# Redesigning a three-helix minibinder against a DUF2690 domain-containing protein

The target is a DUF2690 domain-containing protein from Bacillales.

Target sequence: MNKKTFFLSLFLLFTGSFTFNLEVFAEDHPYDGKTPSYNNCDGSVETKRSSYLKGPDNSNIGIVELRFSNMCKTAWARITMFKPIVWPWKANAFITRNTDGKRFSCESAGGNGEVLNGQTFCYTPMVYNLDPRTSYASGEYYLPNSDGVFQTRTDSY

Starting design (binder): MRFSREREIALMQVYQRMPEERTREKNRRVAEFEERVARTSSPEEKRRIWAEFEEEMWRELEEEVEEFLREQ

Computed backbone of the complex, before any changes:
């Protein structure tokens, strides 16, 4: 195998690596991961989508909301349980941006943490959601170390 | 995994029927135990104490689930 063949192979490897790295950087925004109050984003908020969390008897046990700041063009998730969390149950919410898969939970930096015992709600940090980006909110009510979670998601906005 | 999916659903139904006073008492017991763990300096001792407490609480729930299922 001659030196020309070696250079061609090396070039392809570097090109592949550069393409991958560029895709990661192109989708980040300074508002991603910020708490909803950052830059007063939560001062002008609308719930664009919502979905009820259903219990085993099909009763509504909570609601998941996709919250949107018209001022900042950001989205985040909030889950509200209709009764206070009691041990050993847990609840969490998630915001997912469809365009790049960026995802945060209530436990992410910029959220307010998982729903604590005796409390009813938590919220995630924001993702930037100016068109053509879309996002959805999801939430879950579950036991520790269990696959059997009660969960819902909203339509995308 | 502590419960099967069927028993997890049963536990949810137990909690839907549980009086608020009992739910507050369960949370109070957990909060008191969390304070005890926070004052313990040894990570190994924290894990041991927590495991003992959880086993007691889970056994009580298992008994409640068994009673619920027996009545179905």
């Amino acid at each position: 195998m001659n030196k020309k063949t070696f250079f061609l192979s090396l070039f392809l490897l570097f090109t592949g690596s550069f393409t991958f790295n560029l895709e990661v950087f192109a989708e980040d925004h300074p508002y991603d991961g910020k708490t909803p109050s950052y830059n007063n984003c939560d001062g002008s908020v609308e719930t664009k989508r919502s979905s009820y969390l259903k219990g085993p008897d099909n009763s509504n046990i909570g609601i998941v909301e996709l919250r949107f700041s018209n001022m900042c063009k950001t989205a985040w998730a909030r889950i509200t349980m209709f009764k206070p969390i009691v041990w050993p149950w847990k609840a969490n919410a998630f915001i997912t941006r469809n365009t790049d898969g960026k995802r945060f939970s209530c436990e992410s930096a910029g959220g307010n943490g998982e729903v604590l015992n005796g409390q009813t709600f938590c919220y995630t940090p924001m993702v930037y959601n100016l068109d053509p980006r879309t996002s959805y909110a999801s939430g879950e009510y579950y036991l520790p170390n269990s696959d059997g979670v009660f969960q819902t998601r909203t339509d995308s906005y | 995994m502590r419960f099967s999916r069927e028993r997890e659903i049963a536990l949810m139904q137990v909690y839907q029927r549980m009086p608020e006073e009992r739910t507050r008492e369960k949370n109070r017991r957990v909060a008191e135990f969390e304070e005890r763990v926070a004052r313990t300096s040894s990570p190994e001792e924290k894990r041991r104490i927590w495991a003992e407490f959880e086993e007691e609480m889970w056994r009580e729930l298992e008994e409640e689930v068994e009673e619920f299922l027996r009545e179905q």

Every structure and effect described here is computed by a structure prediction model, not measured, and may not reflect real binding.

## Y15L + V30G

Incorporating Y15L + V30G into the starting design, the first incumbent, is predicted to reduce affinity sharply, so the incumbent stays. Tyr15, on the binder's helix 1, lies against the target's Val86, Trp87, Pro88 and Trp89, and its side chain hydrogen-bonds to the backbone of Trp87. Leu15 keeps only Val86 and Trp89. On helix 2, Gly30 loses most of Val30's contact with Trp87. The likely reason is lost polar and greasy contact together, though the whole pose also shifts.

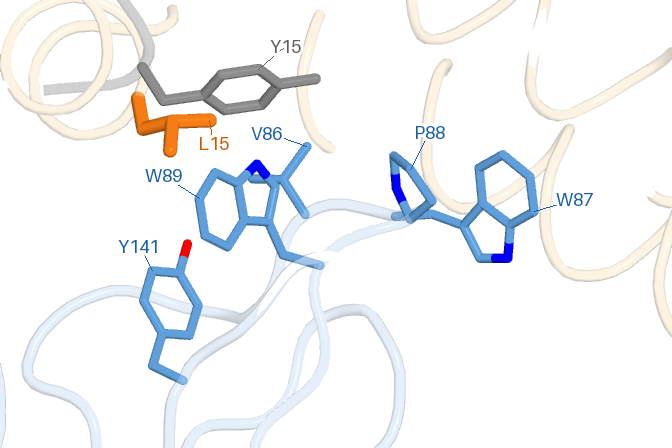
Y15L in close-up, with the old side chain in gray, the new one in orange and the target's Val86, Trp87, Pro88, Trp89 and Tyr141 in blue. Throughout, dashed lines are the polar contacts of just the one model drawn; the description keeps to bonds found in a majority of the models.

## I9V + L61F

I9V + L61F against the target: strongly unfavorable by prediction, and the incumbent stays. In the incumbent, Ile9 on helix 1 rests on the target's Pro56, while Leu61 on helix 3 covers Trp87 and Pro88. The model settles on no reliable placement for the new pair, so there are no new contacts to compare. Valine is smaller than isoleucine and phenylalanine bulkier than leucine, so fit may be at fault, but the two effects can't be separated.

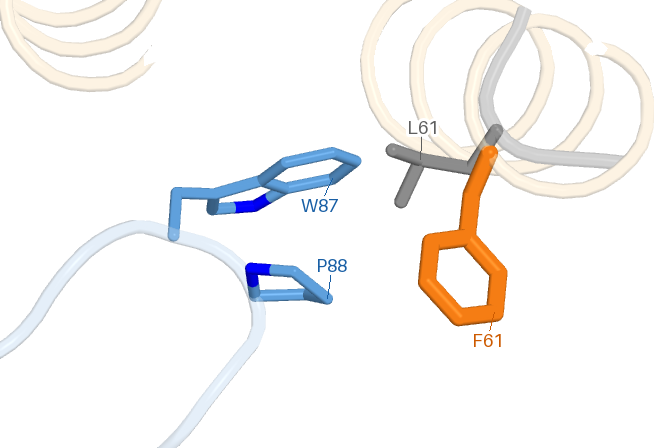
L61F laid onto the earlier design's pose, beside the target's Trp87 and Pro88.

## L11M + M57S

Per the model, L11M + M57S probably impairs recognition of the target badly, and the incumbent is unchanged. Leu11, on helix 1, sits against the target's Trp89 and Leu143; Met57, on helix 3, covers Trp87. Again the prediction gives no trustworthy pose. Serine is small and polar, a poor replacement for methionine beside a tryptophan, which may contribute. What L11M does alone remains open.

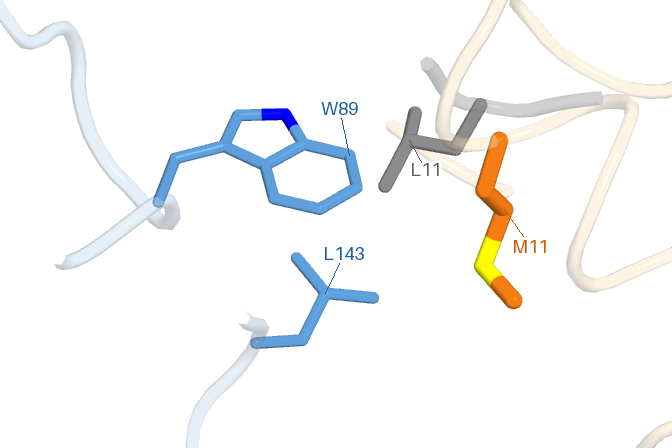
L11M laid onto the earlier design's pose, beside the target's Trp89 and Leu143.

## F3L + T23S

Incorporating F3L + T23S is expected to reduce affinity by a large margin, leaving the incumbent in place. Phe3, in the loop before helix 1, only grazes the target's Leu143, and Thr23 on helix 2 touches Val86. Both substitutions trim the side chain, yet these modest contacts don't explain so large a drop, and the variant has no dependable pose to examine.

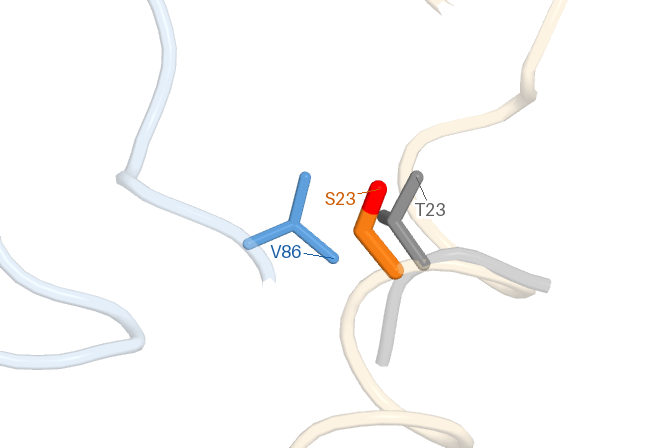
T23S laid onto the earlier design's pose, beside the target's Val86.

## T23Y + F33M

T23Y + F33M against the target: favorable by prediction, and this design becomes the new incumbent, carrying both substitutions forward. On helix 2, Thr23 touched only the target's Val86. Tyr23 covers Lys83 as well, and its side chain hydrogen-bonds to the backbone of Pro84. A large aromatic ring with a polar hydroxyl plausibly suits this loop. Position 33 has no steady target contact before or after. Elsewhere, Phe3 now packs against Leu143.

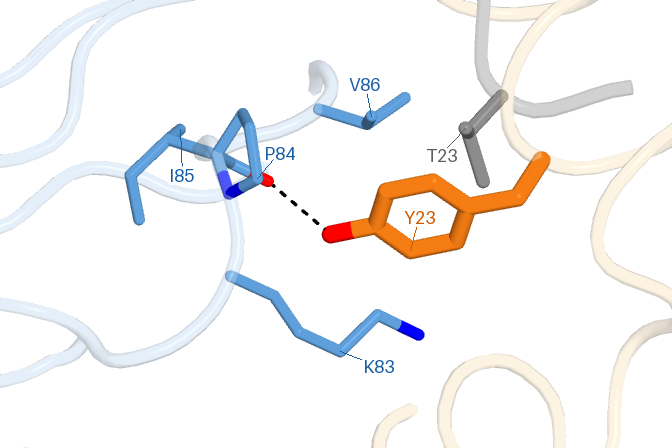
T23Y in close-up, with the target's Lys83, Pro84, Ile85 and Val86.

## E8A + W58F

Per the model, E8A + W58F probably enhances recognition of the target, so both substitutions join the incumbent. On helix 1, Glu8 lay against the target's Trp89, Leu143 and Val149 and hydrogen-bonded to Ser146; Ala8 keeps only light contacts. On helix 3, Phe58 still covers Trp87 and Pro88, as Trp58 did. Meanwhile the binder's first residues settle onto the target: Met1 meets Asp147, Arg2 pairs backbone to backbone with Asn145, and the backbone of Phe3 hydrogen-bonds to Ser146. Removing a charge from a largely greasy patch may help, but the two substitutions aren't separated.

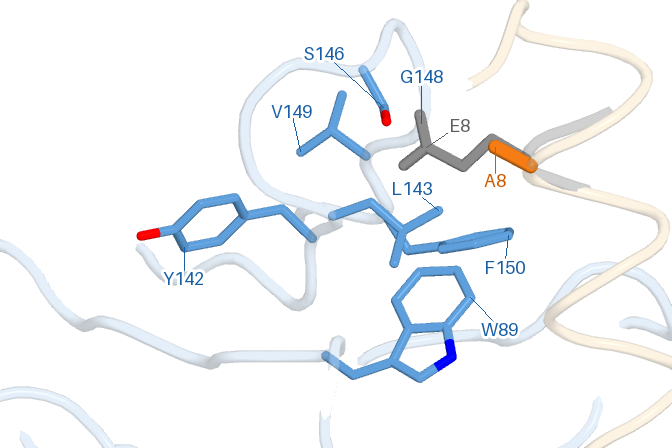
E8A in close-up, with target residues including Trp89, Leu143, Ser146 and Val149.

## I9D + F53H

Incorporating I9D + F53H is predicted to reduce affinity greatly, and the incumbent stays. Asp9 still touches the target's Pro56 and adds Phe150, so contact isn't lost at this helix 1 position. The likelier problem is its charge, set among greasy neighbors. Position 53, on helix 3, has no steady target contact with either residue, so its share of the result is unclear.

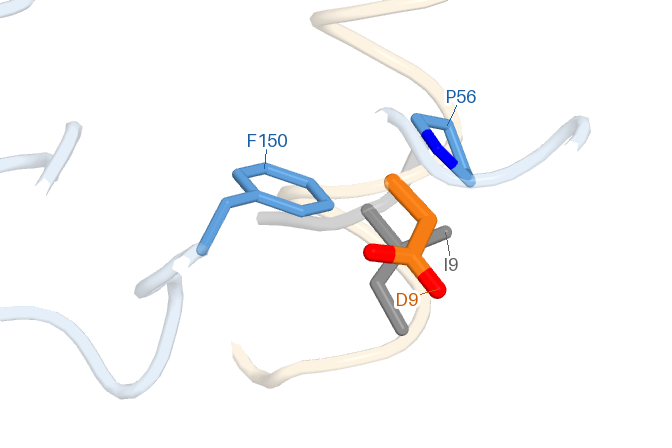
I9D in close-up, with the target's Pro56 and Phe150.

## L11F + F53H

L11F + F53H against the target: strongly unfavorable by prediction, with the incumbent retained. Phe11 meets the same two target residues as Leu11, Trp89 and Leu143, and position 53 again makes no steady contact. The backbone hydrogen bond from Phe3 to Ser146 disappears, while Asn27 gains one from its side chain to the backbone of Ile85. These contacts don't explain the size of the drop.

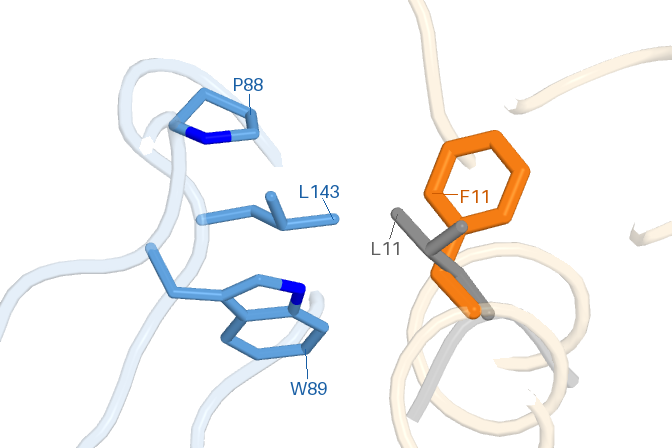
L11F in close-up, with the target's Pro88, Trp89 and Leu143.

## I9D + M12V

Per the model, I9D + M12V probably impairs recognition of the target, and the incumbent holds. Asp9 still touches Pro56. Met12, also on helix 1, reaches the target's Pro56, Ile61, Trp89, Tyr141 and Phe150; Val12 gives up Ile61 and Tyr141. A shorter side chain probably fills this greasy pocket less well, and an acid at position 9 adds a charge nearby.

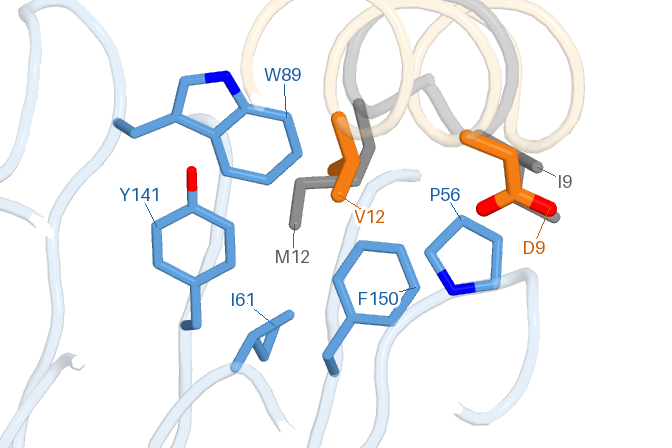
I9D and M12V in close-up, with the target's Pro56, Ile61, Trp89, Tyr141 and Phe150.

## M12V + E54K

Incorporating M12V + E54K is expected to reduce affinity markedly, so the incumbent stays. Val12 this time loses only Ile61 of Met12's five partners. On helix 3, Lys54 lies against Trp87 just as Glu54 did, despite the reversed charge. Contacts made by Met1 and Arg2 at the target's Asn145, Ser146 and Asp147 also vanish. The shorter side chain at position 12 is a plausible factor, but not an isolated one.

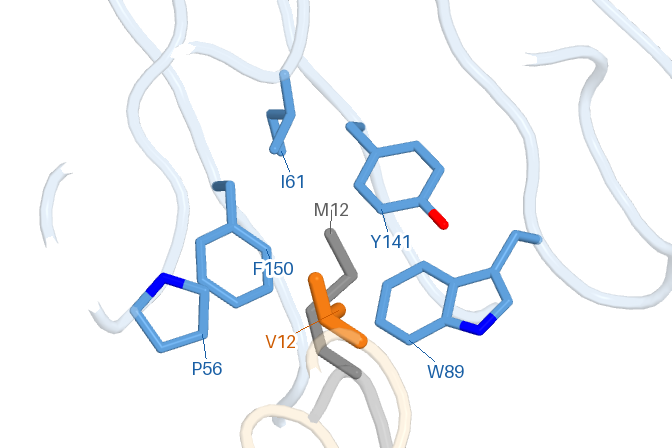
M12V in close-up, with the target's Pro56, Ile61, Trp89, Tyr141 and Phe150.

## R5H + L11G

R5H + L11G against the target: strongly unfavorable by prediction, and the incumbent remains. Arg5, on helix 1, packs against the target's Asp147 and hydrogen-bonds through its side chain to the backbone of Val149. His5 only grazes Asp147 and Gly148. Gly11, with no side chain, loses Leu143 and nearly all of Trp89. Both losses probably count: one of a charged partner for Asp147, the other of greasy cover.

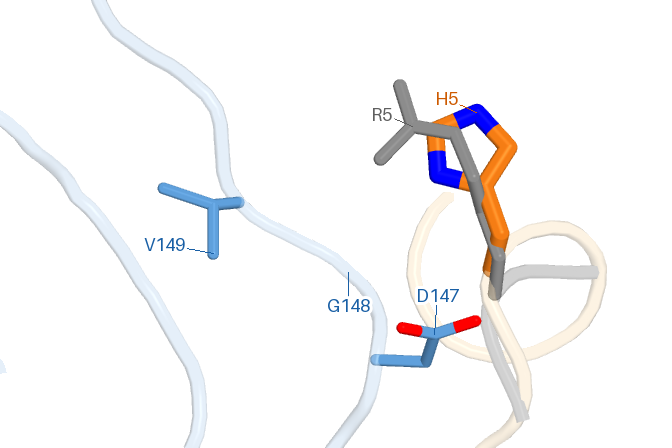
R5H in close-up, with the target's Asp147, Gly148 and Val149.

## R5A + L61F

Per the model, R5A + L61F probably impairs recognition of the target severely, leaving the incumbent unchanged. Ala5 gives up the hydrogen bond to Val149 and nearly all contact with Asp147. Phe61, by contrast, gains Trp87 while keeping Pro88. The loss of arginine's positive charge beside an aspartate is a reasonable explanation, though L61F could also contribute.

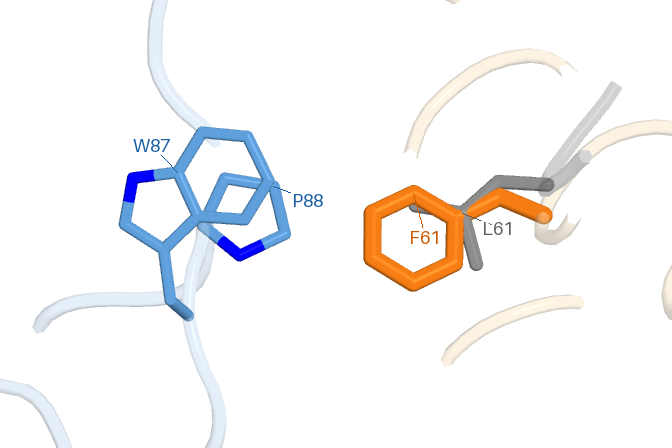
L61F in close-up, with the target's Trp87 and Pro88.

## V30N + E34S

Incorporating V30N + E34S is predicted to reduce affinity, and the incumbent stays. On helix 2, Asn30 keeps Val30's contacts with the target's Trp87 and Asn117 and adds hydrogen bonds to both. Ser34 loses a faint touch on Asn117. Elsewhere, Tyr15 loses its hydrogen bond to Trp87, and Phe58 its contact there. New hydrogen bonds may simply not repay a polar group's cost beside a tryptophan.

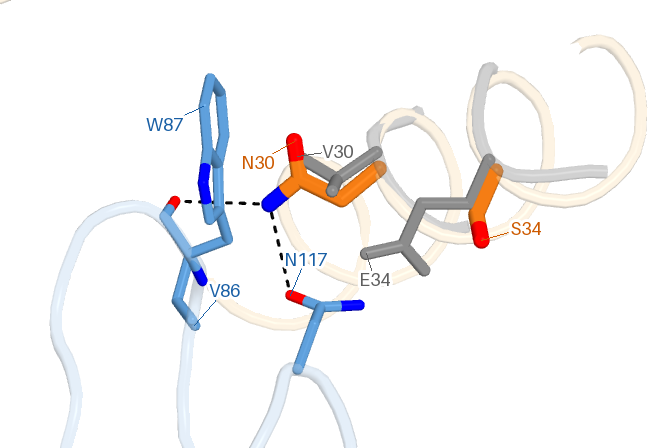
V30N and E34S in close-up, with the target's Val86, Trp87 and Asn117.

## R5F + E20R

R5F + E20R against the target: strongly unfavorable by prediction, so the incumbent is kept. Phe5 only brushes Asp147 and Val149, without arginine's hydrogen bond. On helix 2, Glu20 had a faint contact with the target's Lys83, and Arg20 has none. A greasy ring can't offer Asp147 the opposite charge, and Arg20 places a positive charge in the region of Lys83; either could matter.

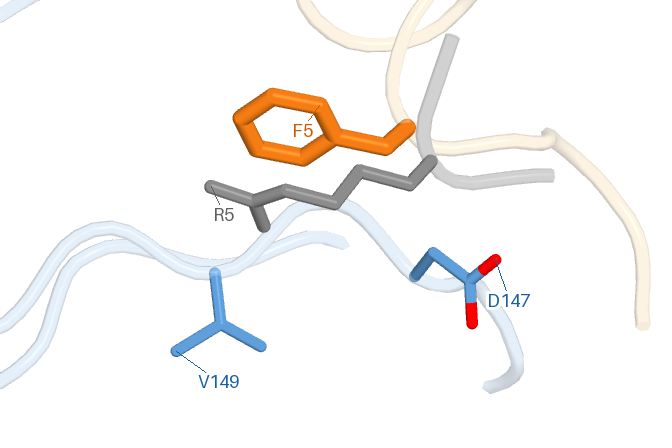
R5F in close-up, with the target's Asp147 and Val149.

## Y15V + Y23F

Per the model, Y15V + Y23F probably impairs recognition of the target, and the incumbent stands. Val15 keeps Val86 but loses Trp89 and the side-chain hydrogen bond to Trp87. Phe23 still covers Lys83, Pro84 and Val86, but can't hydrogen-bond to Pro84's backbone. Each substitution removes a tyrosine hydroxyl, which probably explains part of the loss.

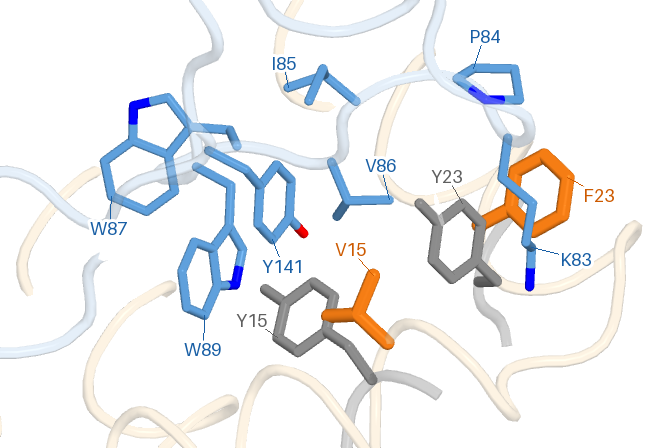
Y15V and Y23F in close-up, with target residues including Lys83, Pro84, Val86, Trp87 and Trp89.

## M12L + V30G

Incorporating M12L + V30G is expected to reduce affinity heavily, and the incumbent is retained. Leu12 keeps Pro56, Tyr141 and Phe150 but drops Ile61 and Trp89. Gly30 loses Trp87 and almost all of Asn117. Both changes shrink greasy cover, the likeliest reason for the drop.

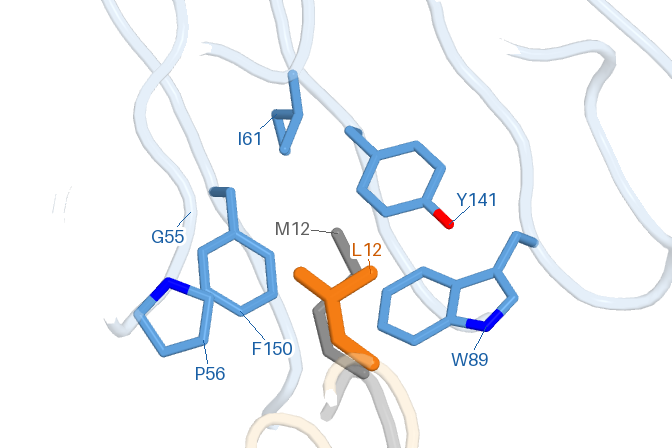
M12L in close-up, with target residues including Pro56, Ile61, Trp89, Tyr141 and Phe150.

## E20S + Y23F

E20S + Y23F against the target: strongly unfavorable by prediction, with no change of incumbent. Phe23 touches Pro84 and Val86 but loses Lys83 and tyrosine's hydrogen bond. Ser20 loses Glu20's faint contact with Lys83. The missing hydroxyl is again a plausible cause, alongside the removal of an acid near a lysine.

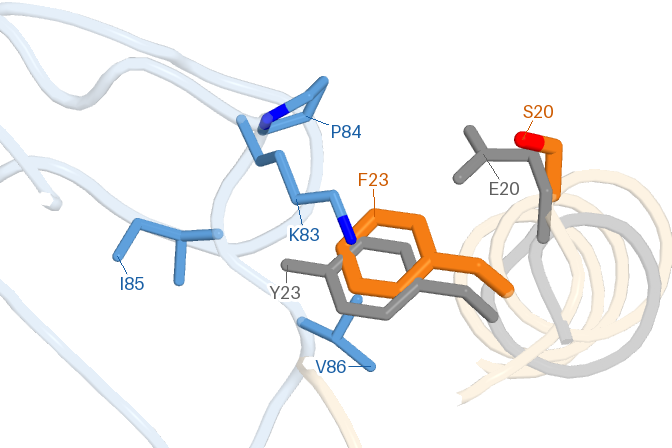
E20S and Y23F in close-up, with the target's Lys83, Pro84, Ile85 and Val86.

## F3E + E34T

Per the model, F3E + E34T probably impairs recognition of the target greatly, so the incumbent stays. Glu3 keeps its backbone pairing with Asp147 but loses Leu143 and the backbone hydrogen bond to Ser146. Thr34 makes no steady contact. An acid beside Asp147 probably invites repulsion.

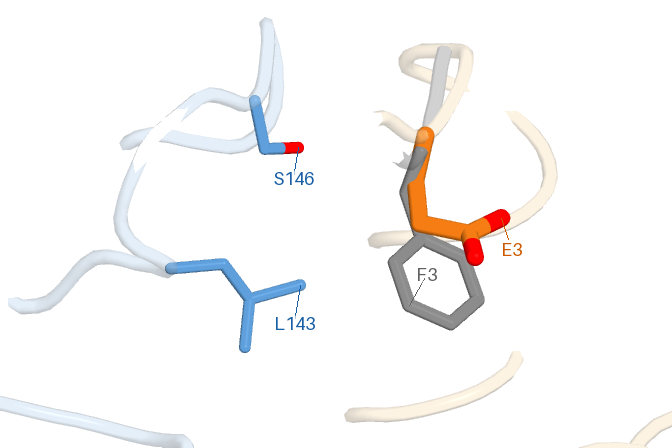
F3E in close-up, with the target's Leu143 and Ser146.

## The final design

The overall best is the design carrying T23Y, F33M, E8A and W58F, predicted to bind better than the starting design.

Final design (binder): MRFSRERAIALMQVYQRMPEERYREKNRRVAEMEERVARTSSPEEKRRIWAEFEEEMFRELEEEVEEFLREQ

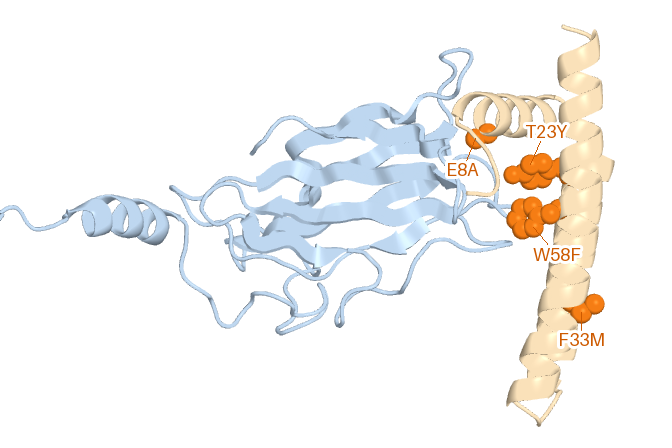
The whole final complex, with the target in pale blue, the binder in pale orange and the side chains that differ from the start as orange spheres.

## What this target wants from a binder

The predictions favor a greasy helix 1 face: Ile9 on the target's Pro56, Leu11 on Trp89 and Leu143, and Met12 in the pocket from Pro56 to Phe150. No replacement tried at these positions helps, whether smaller, larger or charged, but each was tested alongside another substitution.

Tyrosine looks best at 15 and 23, where a ring covers the loop from Lys83 to Trp89 and a hydroxyl reaches its backbone. Arginine suits position 5, beside Asp147, and phenylalanine suits position 3, near Leu143. Val30, Met57, Phe58 and Leu61 supply cover around Trp87 and Pro88. Phenylalanine is acceptable at 58, while the case against it at 61 is confounded by its companions.

The predictions advise against acids at positions 3 and 9, glycine at 11 and 30, and the loss of either tyrosine hydroxyl. They also warn that added hydrogen bonds, as with V30N, or preserved contacts, as with L11F, don't guarantee a better design.